# Substitutions in a minibinder against a Hymenobacter thioredoxin domain-containing protein

The target is a thioredoxin domain-containing protein from Hymenobacter.

Target sequence: MKIIDTNDEGLRTLIHDYPRVLAKFTSSNCPICELLAPPFERFALDTTYQTTAFLRLDASENPVARKMMDTKVAPFFVSYCRGQLVECDTLRTEEEVLQMLRQLQGCTDTAAVPV

Starting binder: MLSKEERRYRKILRKARRIFRELASALVRGEDPAEIEYEVEINYDLFGPKYREGVKRMYRRLLREIRAAQ

The predicted pose of the binder on its target:
Amino acid sequence: MKIIDTNDEGLRTLIHDYPRVLAKFTSSNCPICELLAPPFERFALDTTYQTTAFLRLDASENPVARKMMDTKVAPFFVSYCRGQLVECDTLRTEEEVLQMLRQLQGCTDTAAVPV
Amino acid sequence: MLSKEERRYRKILRKARRIFRELASALVRGEDPAEIEYEVEINYDLFGPKYREGVKRMYRRLLREIRAAQ
Repeated sequence: MKIIDTNDEGLRTLIHDYPRVLAKFTSSNCPICELLAPPFERFALDTTYQTTAFLRLDASENPVARKMMDTKVAPFFVSYCRGQLVECDTLRTEEEVLQMLRQLQGCTDTAAVPV
Repeated sequence: MLSKEERRYRKILRKARRIFRELASALVRGEDPAEIEYEVEINYDLFGPKYREGVKRMYRRLLREIRAAQ
């Protein structure tokens, strides 16, 4: 699936449009964002993740995404299962992104949020 | 020892508290109220349905606390 470049409003909608969503928040002058761009694209095209939407947002232009990063730096990754936030963190390596993706593939309606 | 799920839950709640404290503080300082309330609604949606009522209560409590500290 082609990576979807989006914004705060698009994120709000897209997390409900797909069974699973992985969003990458980038910033200007971000060498690790550039390092992770090819593997992010490769994962998006991998049929293992064909029901997962891969999103990209520029945090410098998206105040809500920027606040969700809090004190963390780009690249910041956020995962959603059926519109529910599962996990978020700054990730620095392809293997870390893969770990978040693997966890996301196992998501169920009861997986992410305690009562 | 906390489970992986409990650590994730606590991390998400700490993040929510920081975000909503910042928004509540901006509102009390008199920053653009329409823009702040818009961001608040987006954040409710972005934490998802299972957190929604809890973070709404958190935001209201933070507003009360910040106003009382004025």

All structures here are modelled, and every effect on binding is a prediction, not a measurement.

## 1. K4Y+R18N

Binder Lys4 has no stable target contact, while Arg18, also in helix 1, forms a salt bridge with target Asp70. How would you characterise the predicted outcome of K4Y+R18N?

Predicted binding improves, and this mutant becomes the working design. Tyr4 hydrogen-bonds to target Glu87 and Gln103, and Asn18 to Asp70. The tyrosine plausibly extends the interface, but this pairing cannot separate the two effects.

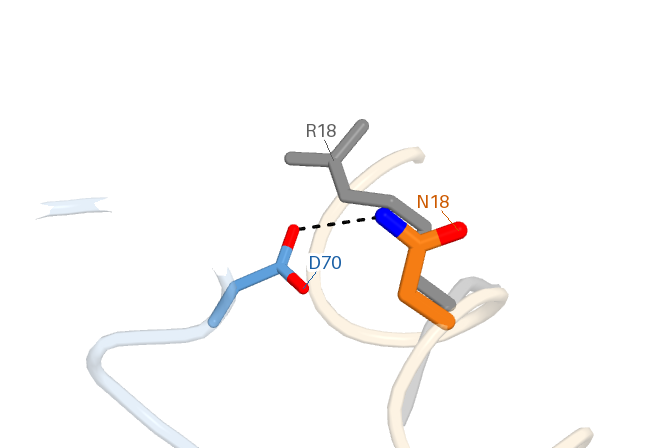
R18N beside target Asp70, with the old side chain gray, the new one orange and target residues blue. Here and below, any dashes link polar atoms that lie close in one sampled model; a bond that most other predictions lack is treated as absent in the text.

## 2. K15E

In helix 1, binder Lys15 lies against target Met68 and Cys88 and hydrogen-bonds to the Met68 backbone. Is K15E predicted to be enhancing, neutral or detrimental?

Strongly detrimental, by prediction. Glu15 loses these contacts and brings negative charge near target Asp70. Unlike lysine, it cannot donate a side-chain hydrogen bond to a backbone carbonyl, which probably matters here.

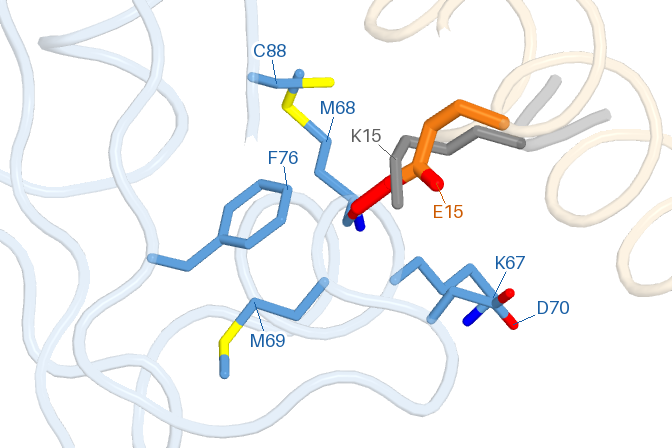
K15E with target Met68, Asp70 and Cys88.

## 3. L46F

Binder Leu46, in helix 2, rests against target Leu11 and Met68, and its backbone hydrogen-bonds to Tyr80. Is L46F tolerated without loss of predicted affinity?

No, predicted affinity falls. Phe46 keeps those contacts and adds target Asp8, Arg12 and Val64. The contacts do not explain the loss, though the ring may be too bulky.

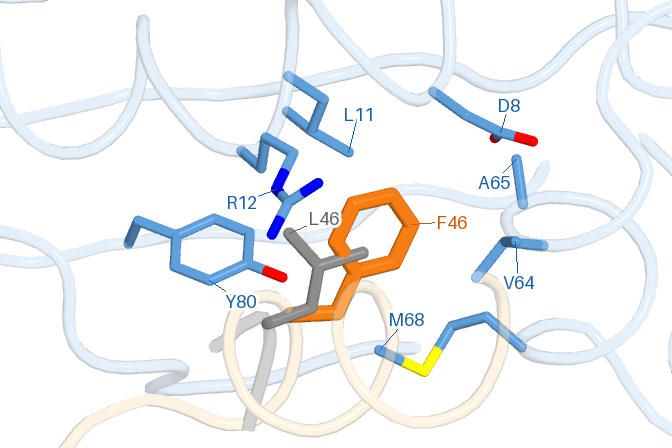
L46F among target Leu11, Arg12, Val64, Met68 and Tyr80.

## 4. I42T

Binder Ile42, in helix 2, contacts target Arg12 and Val64. Is I42T expected to make the binder stickier?

No, it is predicted to be about equally sticky, so Ile42 stays. Thr42 retains both contacts and hydrogen-bonds to Arg12, perhaps offsetting its smaller nonpolar surface.

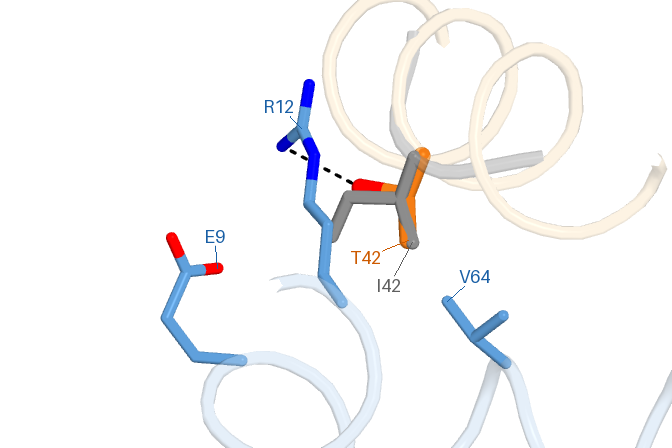
I42T with target Arg12 and Val64.

## 5. K11R+N18R

Binder Lys11, in helix 1, pairs with target Glu87 and hydrogen-bonds to the Cys88 backbone, while binder Asn18 bonds to target Asp70. What is the predicted outcome of K11R+N18R?

Modelled binding is impaired. The arginines form salt bridges with Glu87 and Asp70, but the bond to Cys88 disappears, which may be the cost.

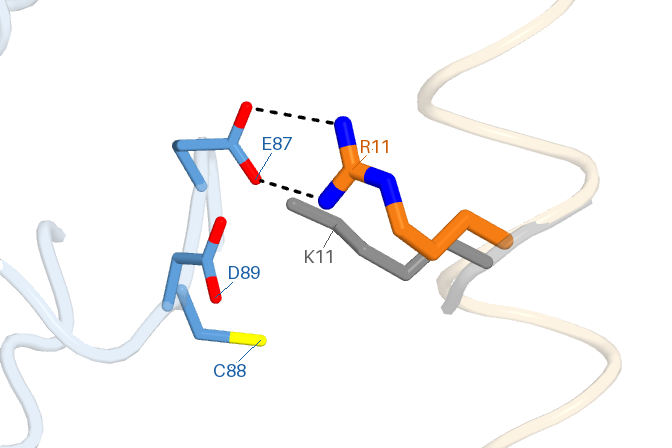
K11R with target Glu87, Cys88 and Asp89.

## 6. E41F

Binder Glu41, in helix 2, only grazes target Arg12. How would you classify the predicted effect of E41F?

It is highly detrimental to modelled affinity. Phe41 finds no lasting partner, and binder Glu39 loses touch with target Val64. These small changes leave so large a drop unexplained.

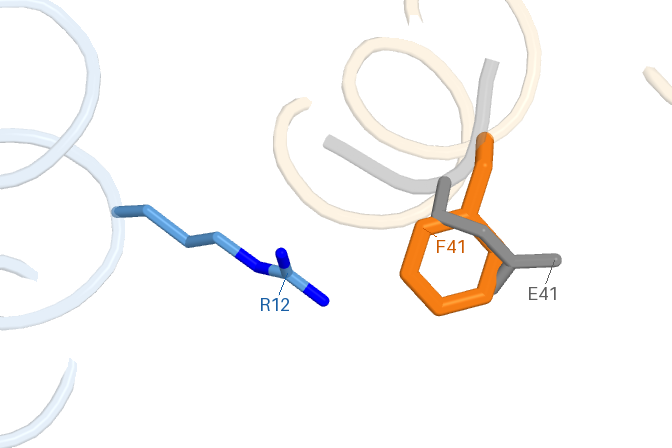
E41F near target Arg12.

## 7. Y51S

In helix 3, binder Tyr51 brushes target Gln84 and Leu85. Can predicted affinity withstand Y51S?

No, predicted affinity drops sharply, and the mutant cannot be placed reliably on the target. The ring may support the binder's own structure, which its light target contacts would not reveal.

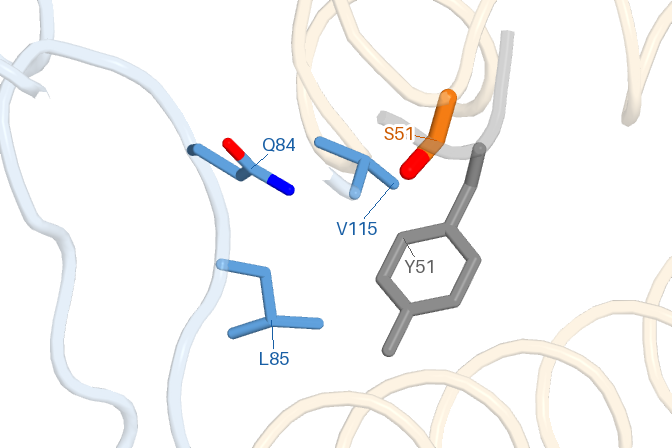
Y51S with target Gln84, Leu85 and Val115.

## 8. D45Q

Binder Asp45, in helix 2, forms a salt bridge with target Arg12. Does D45Q make the modelled binder stickier?

No, it is predicted to be less sticky. Gln45 hydrogen-bonds to Arg12, and binder Ile42 loses contact with that arginine. A neutral amide is probably a weaker partner than a carboxylate.

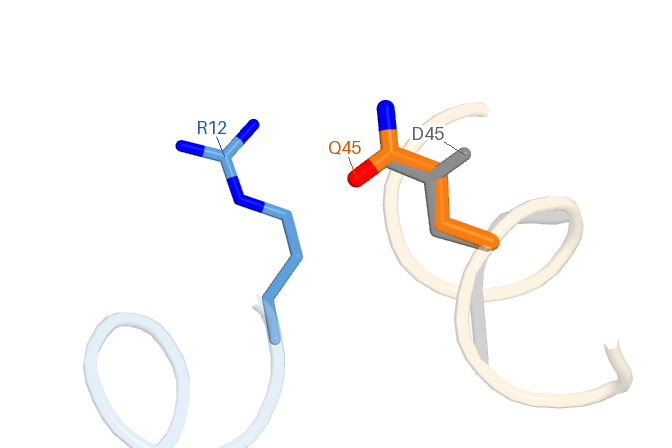
D45Q beside target Arg12.

## 9. E22D+P49T

Binder Glu22, in helix 1, lies against target Lys67, and binder Pro49, in helix 3, against target Gln84. How would you describe predicted binding after E22D+P49T?

Predicted binding is severely impaired. The shorter Asp22 holds no contact, Thr49 only skims the target, and binder Glu39 loses its salt bridge to Lys67. Either substitution could be responsible.

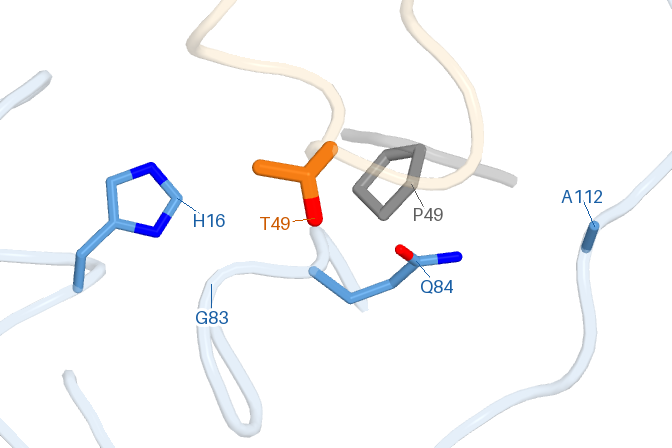
P49T with target His16, Gly83 and Gln84.

## 10. I12A+D45N

Binder Ile12, in helix 1, sits against target Leu85, and binder Asp45 pairs with target Arg12. Is I12A+D45N enhancing, neutral or detrimental in the model?

The predicted effect is strongly detrimental, and no dependable bound arrangement emerges. Removing nonpolar bulk and a charge together may weaken two anchors, in unknown proportions.

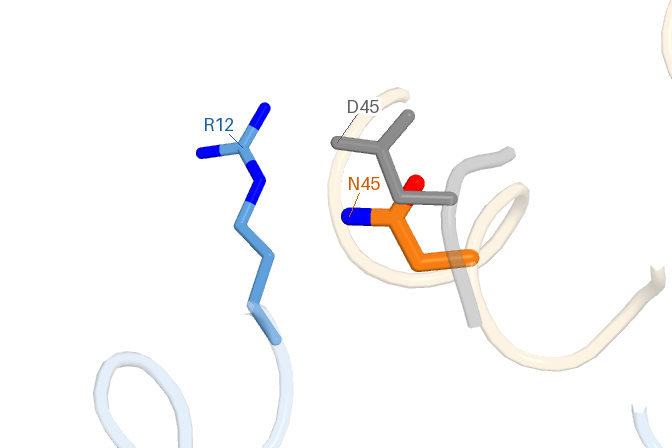
D45N beside target Arg12, with the mutant laid onto the working design's pose.

## 11. R8I+D45W

Binder Arg8, in helix 1, contacts target Glu87 and hydrogen-bonds to the Val86 backbone, while binder Asp45 pairs with target Arg12. Is R8I+D45W predicted to be tolerated?

No, much of the predicted affinity is lost. Ile8 touches only Glu87, and binder Lys11 loses its salt bridge there. Trp45 hydrogen-bonds to target His16 and the Arg12 backbone, apparently too little to offset the combined losses.

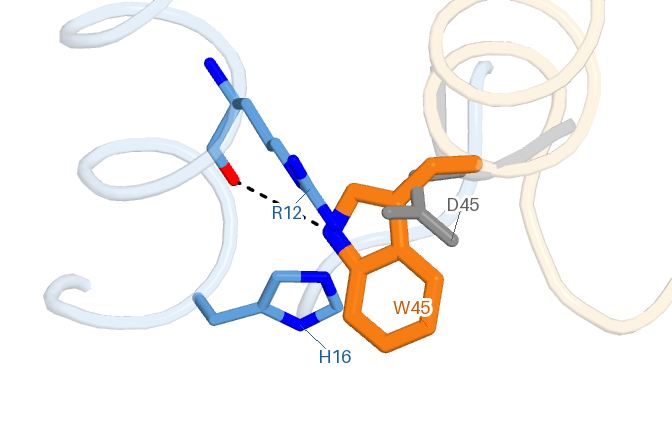
D45W with target Arg12 and His16.

## 12. Y38R

Binder Tyr38, in helix 2, hydrogen-bonds to target Glu9. Is Y38R predicted to make the binder stickier?

Yes, it is stickier in the model and becomes the working design. Arg38 forms a salt bridge with Glu9, while binder Glu39 and Ile42 gain contacts with target Pro63 and Glu9, respectively. Matching the glutamate's charge probably helps seat this helix.

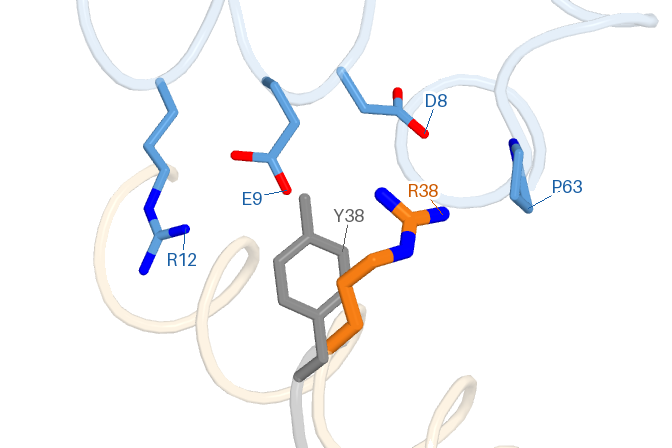
Y38R with target Asp8, Glu9, Arg12 and Pro63.

## 13. E22D+I42R

Binder Glu22 touches target Lys67, and binder Ile42 touches target Glu9, Arg12 and Val64. How would you characterise the predicted outcome of E22D+I42R?

Modelled binding is greatly impaired, and the binder shifts position. Asp22 pairs with Lys67 and Arg42 with Glu9, but Arg42 leaves Val64 and sits near the positive Arg12. Repulsion is plausible, although E22D also appears in mutant 9 and may contribute.

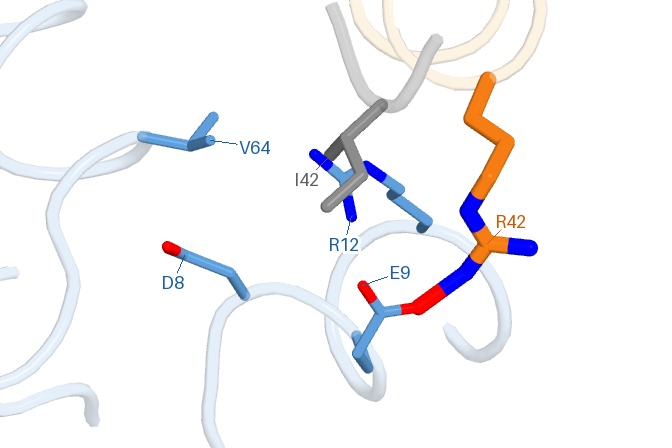
I42R with target Glu9, Arg12 and Val64.

## 14. N18R

Binder Asn18 hydrogen-bonds to target Asp70. How would you classify the predicted effect of N18R alone?

It is neutral for predicted affinity, so Asn18 stays. Arg18 restores the original salt bridge, suggesting that either partner suits Asp70. Although the background now includes Arg38, this points to K4Y for the gain in mutant 1 and K11R for the loss in mutant 5.

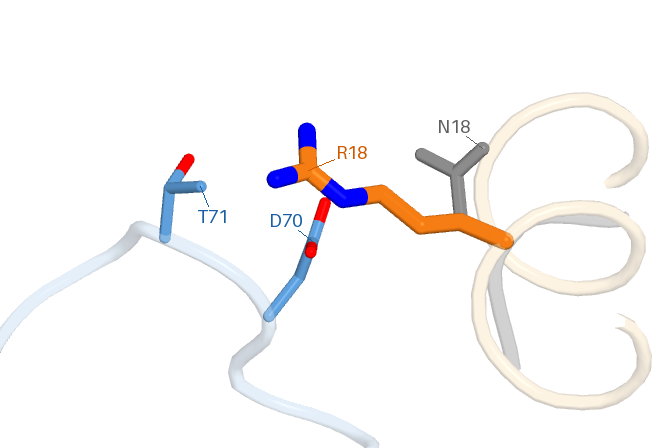
N18R with target Asp70 and Thr71.

## 15. K50R

Binder Lys50, in helix 3, touches target Gln84 and Val113, and its backbone hydrogen-bonds to Gln84. Is K50R tolerated without loss of predicted affinity?

Yes, predicted affinity is about unchanged, and Lys50 is retained. Arg50 trades Val113 for target Ala111 and keeps the backbone bond, which probably depends little on the side chain.

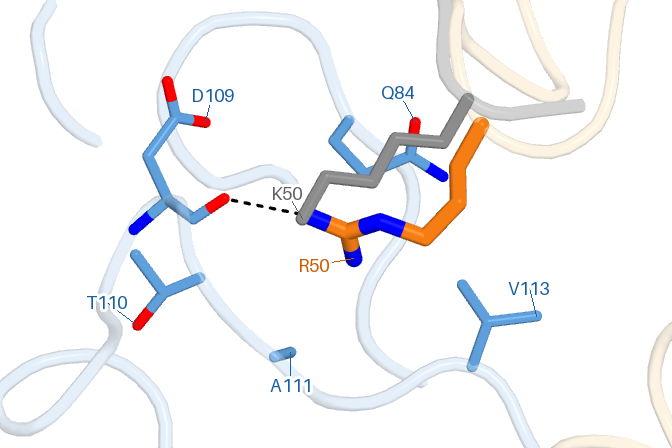
K50R with target Gln84, Ala111 and Val113.

## 16. E39Q

Binder Glu39, in helix 2, contacts target Pro63 and Val64 and forms a salt bridge with Lys67. Should we expect E39Q to make the binder stickier?

No, predicted stickiness is much the same, so Glu39 stays. The similarly shaped Gln39 keeps the packing and hydrogen-bonds to Lys67, suggesting that charge is dispensable here.

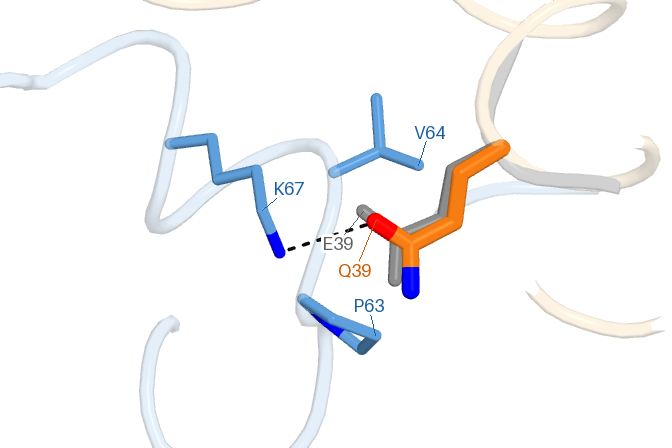
E39Q with target Pro63, Val64 and Lys67.

## 17. K15E+V55I

Binder Lys15 engages target Met68 and Cys88, while binder Val55, in helix 3, grazes target Val115. What binding outcome is predicted for K15E+V55I?

Predicted binding is heavily impaired. Glu15 pairs with target Lys72 in place of the old contacts, and Ile55 has no consistent partner. Mutant 2 suggests that losing Lys15 is enough to explain the drop.

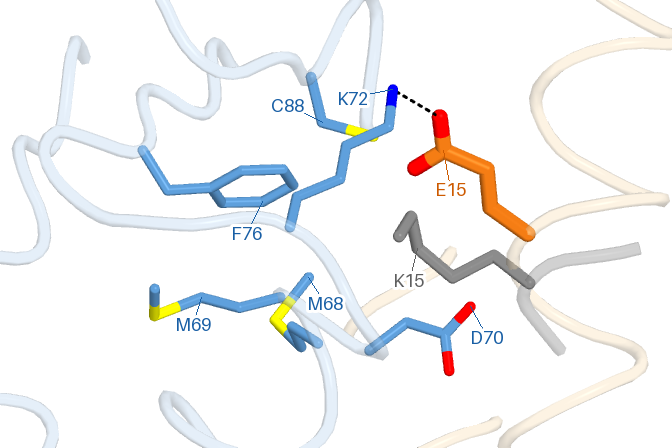
K15E with target Met68, Asp70, Lys72 and Cys88.

## 18. Y51L

Binder Tyr51 now rests against target Val113. Is the predicted effect of Y51L enhancing, neutral or detrimental?

Strongly detrimental in the model. Leu51 keeps no target contact, and binder Arg8 stops packing against target Glu87. Together with Y51S, this suggests that tyrosine's size or shape matters, and that nonpolar character alone is insufficient.

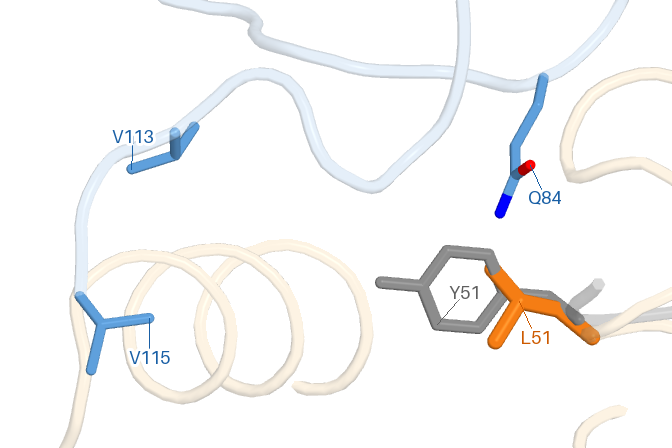
Y51L with target Gln84, Val113 and Val115.

## What this target wants from a binder

The best design carries K4Y+R18N+Y38R. It is predicted to bind far better than the starting binder, with a confidently modelled interface.

Final sequence: MLSYEERRYRKILRKARNIFRELASALVRGEDPAEIEREVEINYDLFGPKYREGVKRMYRRLLREIRAAQ

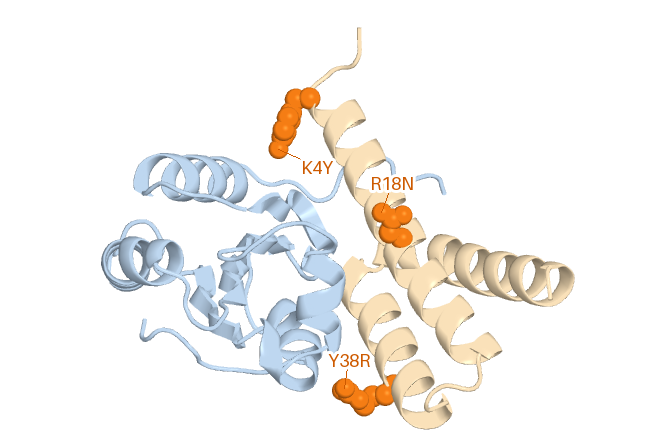
The final complex, with the target pale blue, the binder pale orange and the side chains that differ from the start as orange spheres.

In binder helix 1, the predictions favor Tyr4 reaching target Glu87 and Gln103, and lysines at 11 and 15 bonding to the target backbone at Cys88 and Met68. Position 18 accepts asparagine or arginine opposite target Asp70. Binder Arg8, Ile12 and Glu22 are sensible to keep, although they are only changed in pairs.

In helix 2, they favor complementary charges: binder Arg38 for target Glu9, and binder Asp45 for target Arg12. Position 46 prefers leucine to phenylalanine against target Leu11 and Met68. Position 42 takes isoleucine or threonine, and 39 glutamate or glutamine. In helix 3, position 50 accepts lysine or arginine, while 51 favors tyrosine.

The predictions argue against negative charge at binder position 15, removing the charge at 45 and, less certainly, arginine at 11 or 42. They also caution against treating lightly contacting binder residues such as Glu41 and Tyr51 as free to change, or assuming that extra contacts will raise predicted affinity.